The target is a DNA-binding transcriptional regulator of the MarR family from Paenibacillus. Its binding site is largely helical, with hydrophobic patches bordered by charged residues, and is engaged by a 74-residue, two-helix minibinder. All structures and binding effects described here are model predictions, not experimental findings.

Target sequence: MNTENDADALALIRAFRQLRHINWRGQHAIEGYTPGETMLLFCVRRSQQDNPRGLKPSEISQHMRIATPSVTQLVNLLVARGALARAADPTDRRAVRITLTGEGERVTELAHQAMRQGLEGLMQHLGHDRARLLVDLLEDVFQYYSAQAAADTDAPFCESGAPDPKPSE

Starting binder sequence: SKLKSFLSKMAEEFNSMKYIEDDFIDLFKGGGDNEEDERLGKIAFLLFFIIFFLEKYEDEIDELEEEYEEEDDD

Each mutant of the binder is compared with the baseline, the best design so far, which is initially the starting sequence.

The first mutant combines Glu21 to Asp with Glu36 to Tyr. Glu21 lies near the like-charged target Glu139, while Glu36 hydrogen-bonds to target His128. Under these mutations, the predicted interface becomes neither stronger nor weaker. Asp21 has no lasting contact and Tyr36 leans on target Met123, so gains and losses may cancel. Neither mutation is kept.

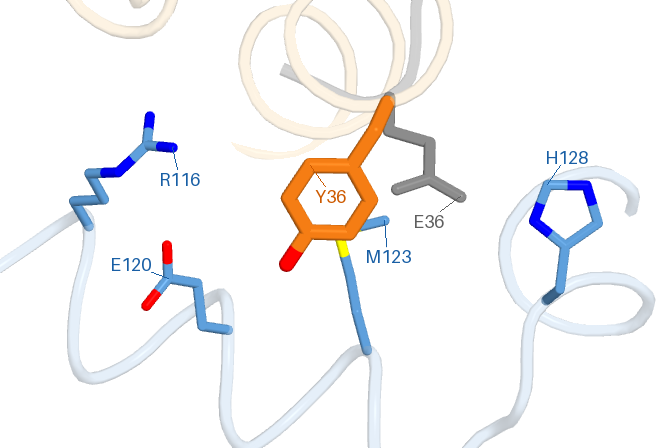
Glu36 to Tyr, with the old side chain in gray, the new one in orange and target Arg116, Glu120, Met123 and His128 in blue. Here and below, any dashes link polar atoms that lie close in one sampled model; the text goes by what most predictions agree on, which may be fewer bonds.

The Arg39 to Tyr mutant alters a second-helix residue that lies against target Ala131, Arg132 and Val135. It is predicted to be a stronger binder than the baseline. The tyrosine packs against Arg132, and the likely benefit is that a neutral ring replaces one of two neighbouring positive charges. This mutant becomes the baseline.

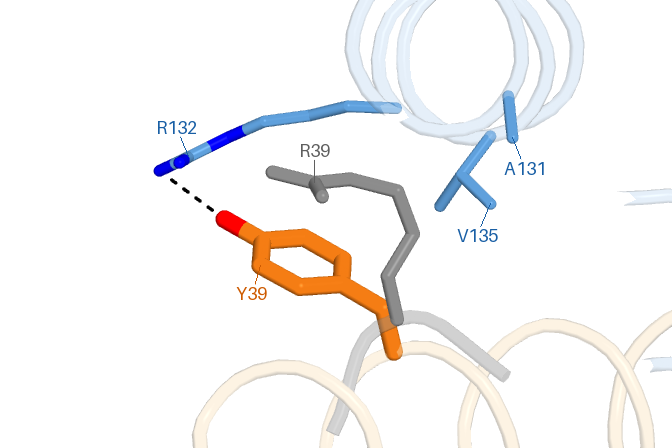
Arg39 to Tyr beside target Ala131, Arg132 and Val135.

In the first helix, Glu12 to Tyr is paired with Leu27 to Tyr. Glu12 touches target Ala149, and Leu27 touches target Phe42 and His112. Introducing the pair increases the predicted affinity. Tyr12 now rests on target Arg65 and Tyr27 on target Glu109 and His112, while binder Ser16 gains hydrogen bonds to the target backbone at Gln62 and His63. Broad rings plausibly suit these polar surfaces, although neither mutation can be credited alone. Both are carried forward.

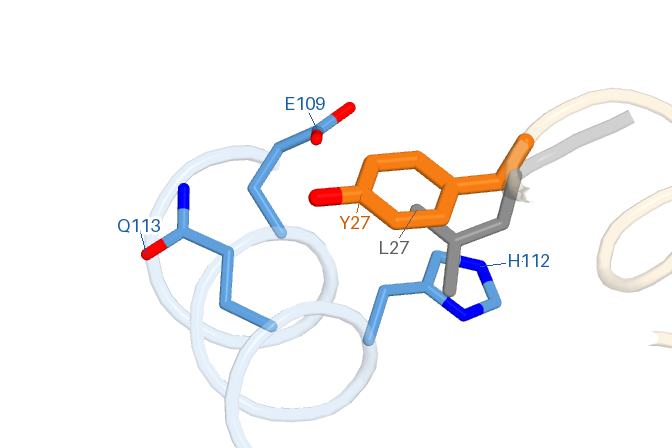
Leu27 to Tyr near target Glu109, His112 and Gln113, with the old binder laid onto the new pose.

The next mutant joins Tyr12 to Glu with Asp23 to Ala. Tyr12 lies on target Arg65, whereas Asp23 forms a salt bridge with target Arg45, touches Arg46 and hydrogen-bonds to Gln49 and His112. Under these mutations, computed affinity holds steady. Glu12 only grazes target Ser146, and Ala23 sits against target Phe42 and Arg46. New contacts from binder Tyr19 to target Cys43 and Ser47 may offset the lost polar bonds. The baseline stands.

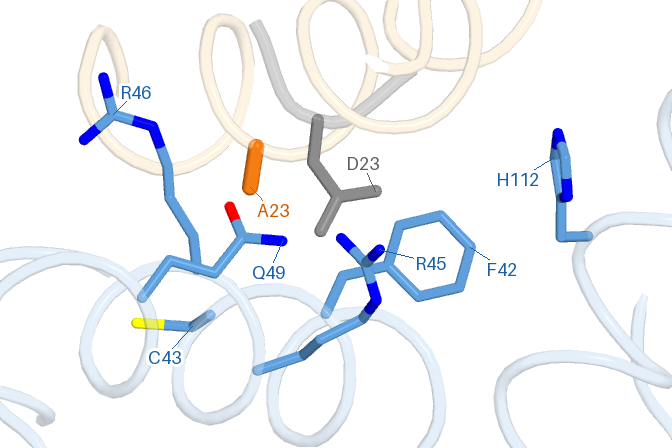
Asp23 to Ala among target Phe42, Arg45, Arg46, Gln49 and His112.

Tyr19 to Trp changes a first-helix residue that packs against target Arg46 and His63 and hydrogen-bonds to Ser47 and the Cys43 backbone. If the binder takes on this mutation, its predicted engagement with the target is enhanced. The indole contacts all four residues and hydrogen-bonds to His63, and the backbone bond to Arg46 persists. The ring may fit this pocket better, though a distant new salt bridge from binder Glu35 to target Arg132 could also contribute. Trp19 enters the baseline.

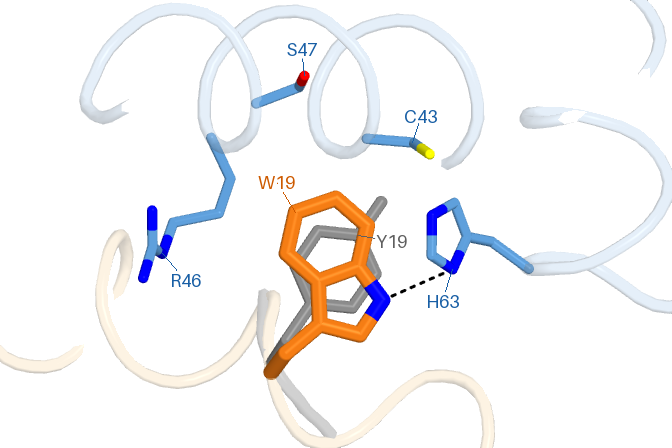
Tyr19 to Trp with target Cys43, Arg46, Ser47 and His63.

Asp23 to Ala is next combined with Leu47 to Phe. Asp23 holds its polar network around target Arg45, and Leu47, in the second helix, touches target Leu19 and Trp24. For this mutant, the predicted affinity declines. Ala23 retains only its contact with target Arg46, while Phe47 leaves Trp24 and reaches target Leu119 and Leu122. Lost polar bonds or a crowded ring could be responsible, and both mutations are discarded.

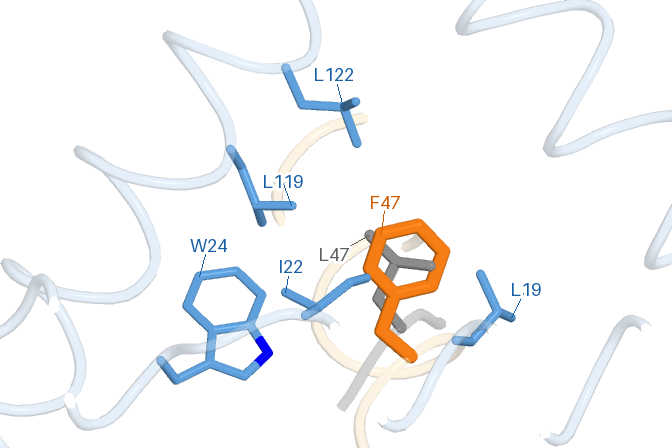
Leu47 to Phe among target Leu19, Ile22, Trp24, Leu119 and Leu122.

Another mutant carries Leu3 to Tyr and Glu35 to Leu. Leu3 sits against target Asp6, Ala9, Leu10 and Ile13, and Glu35 pairs with target Arg132. Under these mutations, the modelled interface becomes neither stronger nor weaker. Tyr3 keeps only Asp6 and Leu10 as partners, and Leu35 scarcely reaches Arg132. A new salt bridge between binder Lys42 and target Glu139 may compensate. The baseline is retained.

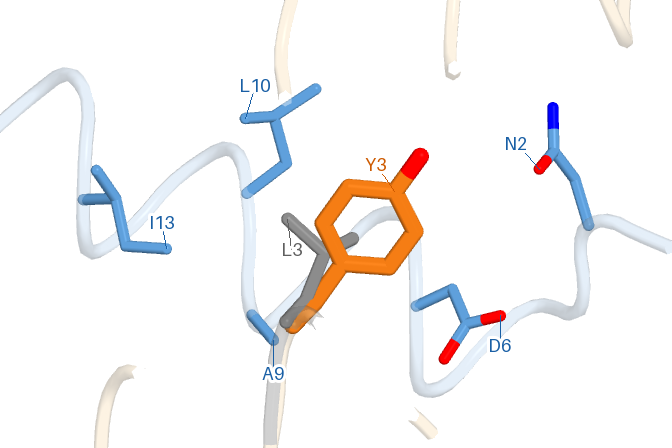
Leu3 to Tyr beside target Asn2, Asp6, Ala9, Leu10 and Ile13.

Asp23 to Ala is then made alone, replacing the carboxylate that binds target Arg45, Gln49 and His112. The mutant is predicted to be a weaker binder than the baseline and is set aside. Alanine touches only target Arg46, and a methyl group can supply neither charge nor hydrogen bonds. This loss could account for the decline seen with Phe47. Its cost appears to depend on context, since the mutant with Glu12 and Tyr19 tolerates it.

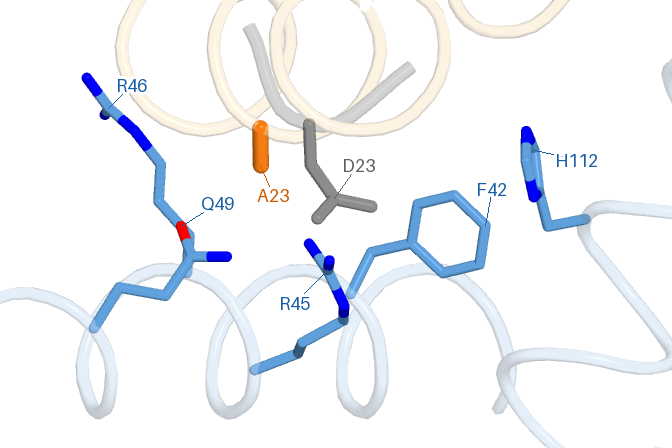
Asp23 to Ala with target Phe42, Arg45, Arg46, Gln49 and His112.

Trp19 to Phe is paired with Ile61 to Leu. Trp19 contacts target Cys43, Arg46, Ser47 and His63, and Ile61, late in the second helix, touches target Arg17. Introducing both leaves the predicted affinity essentially unchanged. Phe19 still packs against Arg46 and His63, and Leu61 against Arg17, which may be sufficient. Neither is adopted.

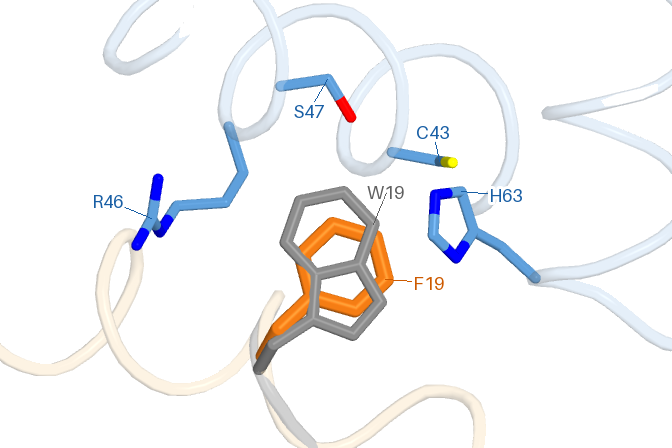
Trp19 to Phe beside target Cys43, Arg46, Ser47 and His63.

Ile20 to Val shortens a first-helix side chain resting on target Phe42 and Cys43. Under this mutation, computed affinity holds steady. Valine reaches the same partners, so the extra carbon of isoleucine seems dispensable. The baseline keeps Ile20.

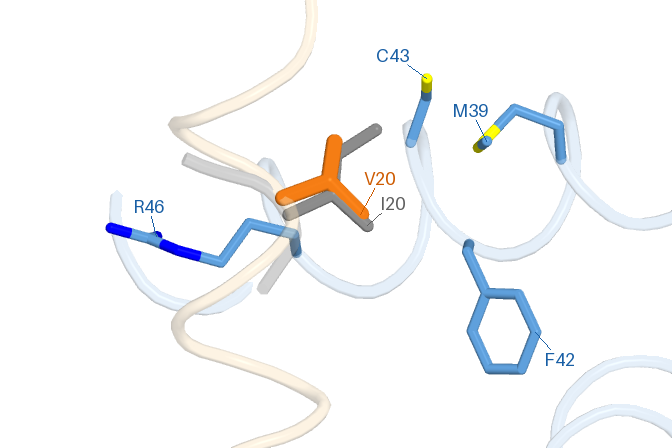
Ile20 to Val near target Met39, Phe42, Cys43 and Arg46.

Leu40 to Met concerns a second-helix residue lying on target Leu119 and Met123. If the binder takes on this mutation, its predicted engagement is preserved. Methionine covers both residues, suggesting that the patch accepts either hydrophobic shape. Leu40 remains.

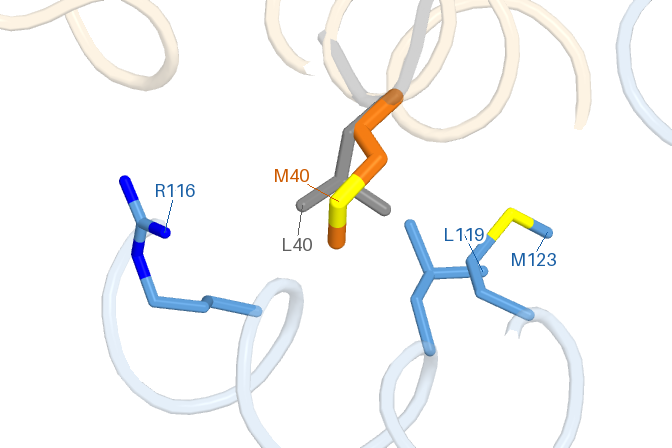
Leu40 to Met with target Arg116, Leu119 and Met123.

Glu13 to Gln is then combined with Trp19 to Phe. Glu13 lies against target Arg65, and Trp19 occupies the pocket by target Arg46 and His63. For this mutant, the modelled affinity holds steady. Gln13 stays on Arg65 and adds a hydrogen bond to the backbone of target Met64, so a negative charge seems inessential here. Phe19 again contacts Arg46 and His63. The baseline is unchanged.

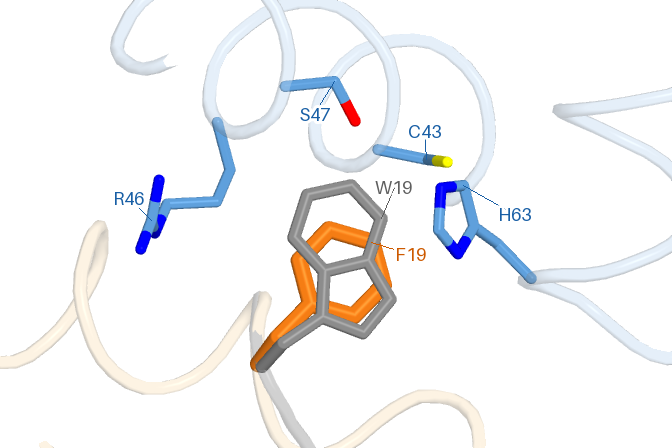
Trp19 to Phe, in the mutant with Gln13, near target Cys43, Arg46, Ser47 and His63.

Made alone, Trp19 to Phe replaces the indole that spans target Cys43, Arg46, Ser47 and His63. The predicted interface becomes neither stronger nor weaker, and Trp19 stays. Phenylalanine gives up Cys43, Ser47 and the hydrogen bond to His63, but still packs against Arg46 and His63. Ring size and that bond therefore seem unnecessary, and the contacts do not fully explain the earlier advantage over tyrosine.

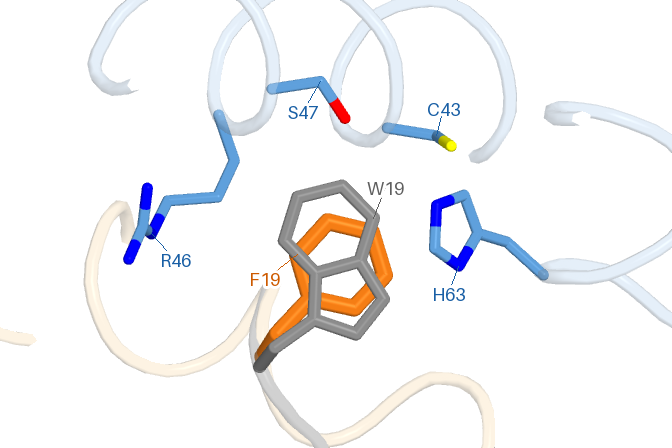
Trp19 to Phe alone, with target Cys43, Arg46, Ser47 and His63.

A second-helix mutant joins Leu40 to Met with Phe52 to Trp. Leu40 covers target Leu119 and Met123, while Phe52 touches target Gly36, Met39, Met64 and Ile66. This mutant is predicted to bind about as well as the baseline. Met40 keeps only Met123, and Trp52 lies on target Pro35, Met39 and Met64, apparently exchanging contacts without adding any net benefit. Neither mutation is kept.

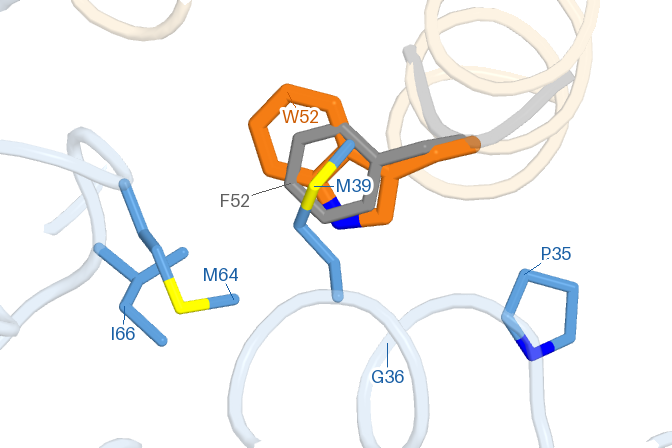
Phe52 to Trp among target Pro35, Gly36, Met39, Met64 and Ile66.

Ile43 to Leu alters a residue set among target Leu119, Met123, Ala131 and Val135. Introducing it leaves the computed affinity much as it is. Leucine trades Met123 and Ala131 for target Leu134, probably an even exchange on this hydrophobic surface. Ile43 is retained.

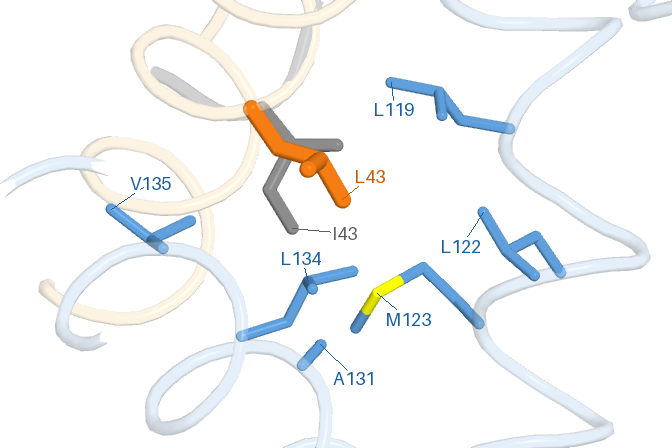
Ile43 to Leu with target Leu119, Met123, Ala131, Leu134 and Val135.

Phe14 to Tyr adds a hydroxyl to a first-helix ring that packs against target Phe142. Under this mutation, predicted affinity holds steady. Tyrosine keeps that contact and hydrogen-bonds to target Glu139, a bond that may merely replace those both groups make with water. The baseline stands.

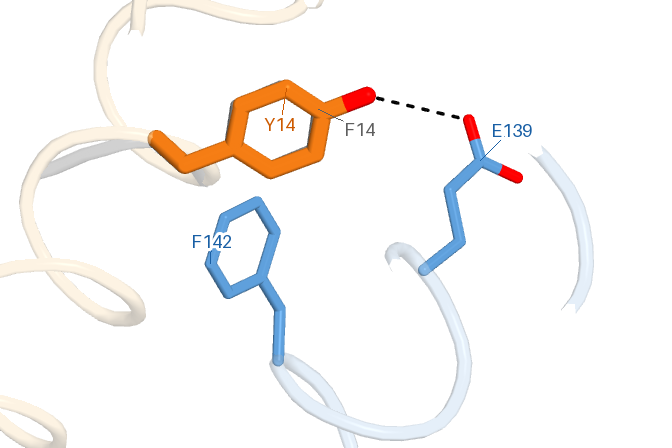
Phe14 to Tyr beside target Glu139 and Phe142.

The best design overall carries Glu12 to Tyr, Tyr19 to Trp, Leu27 to Tyr and Arg39 to Tyr. It is predicted to bind far better than the starting design, and its interface is modelled with confidence.

Final binder sequence: SKLKSFLSKMAYEFNSMKWIEDDFIDYFKGGGDNEEDEYLGKIAFLLFFIIFFLEKYEDEIDELEEEYEEEDDD

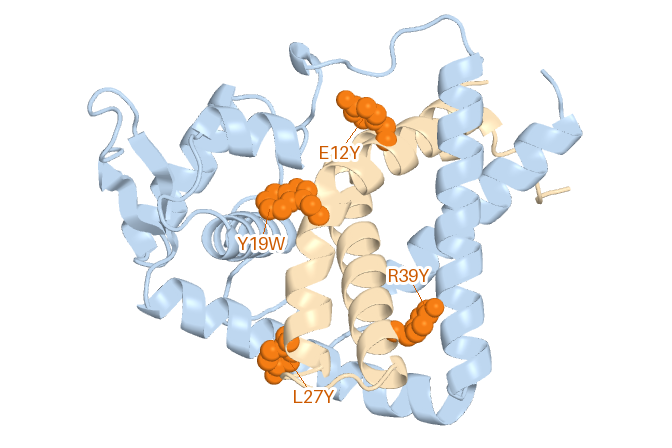
The final complex, with the target in pale blue, the binder in pale orange and side chains that differ from the start as orange spheres.

The predictions favor a hydrophobic core bordered by aromatic rings and complementary charges. In the modelled core, binder Leu7, Met10 and Phe14 cover the target surface around Phe16, Phe142 and Tyr145; binder Ile20, Phe24, Phe48 and Phe52 cover that around Met39 and Phe42; and binder Leu40 and Ile43 cover Leu119 and Met123. Conservative substitutions at binder positions 14, 20, 40 and 43 are tolerated but bring no predicted gain.

At the border, the predictions favor tyrosine at binder position 39 against target Arg132, tryptophan or phenylalanine at 19 against target Arg46 and His63, and tyrosines at 12 and 27, supported only as a pair, against target Arg65 and His112. Binder position 23 is best left as aspartate, facing target Arg45, Gln49 and His112. The choices to avoid are a positive charge beside target Arg132 and, with Tyr12 and Trp19 in place, an alanine that strips position 23 of its polar network.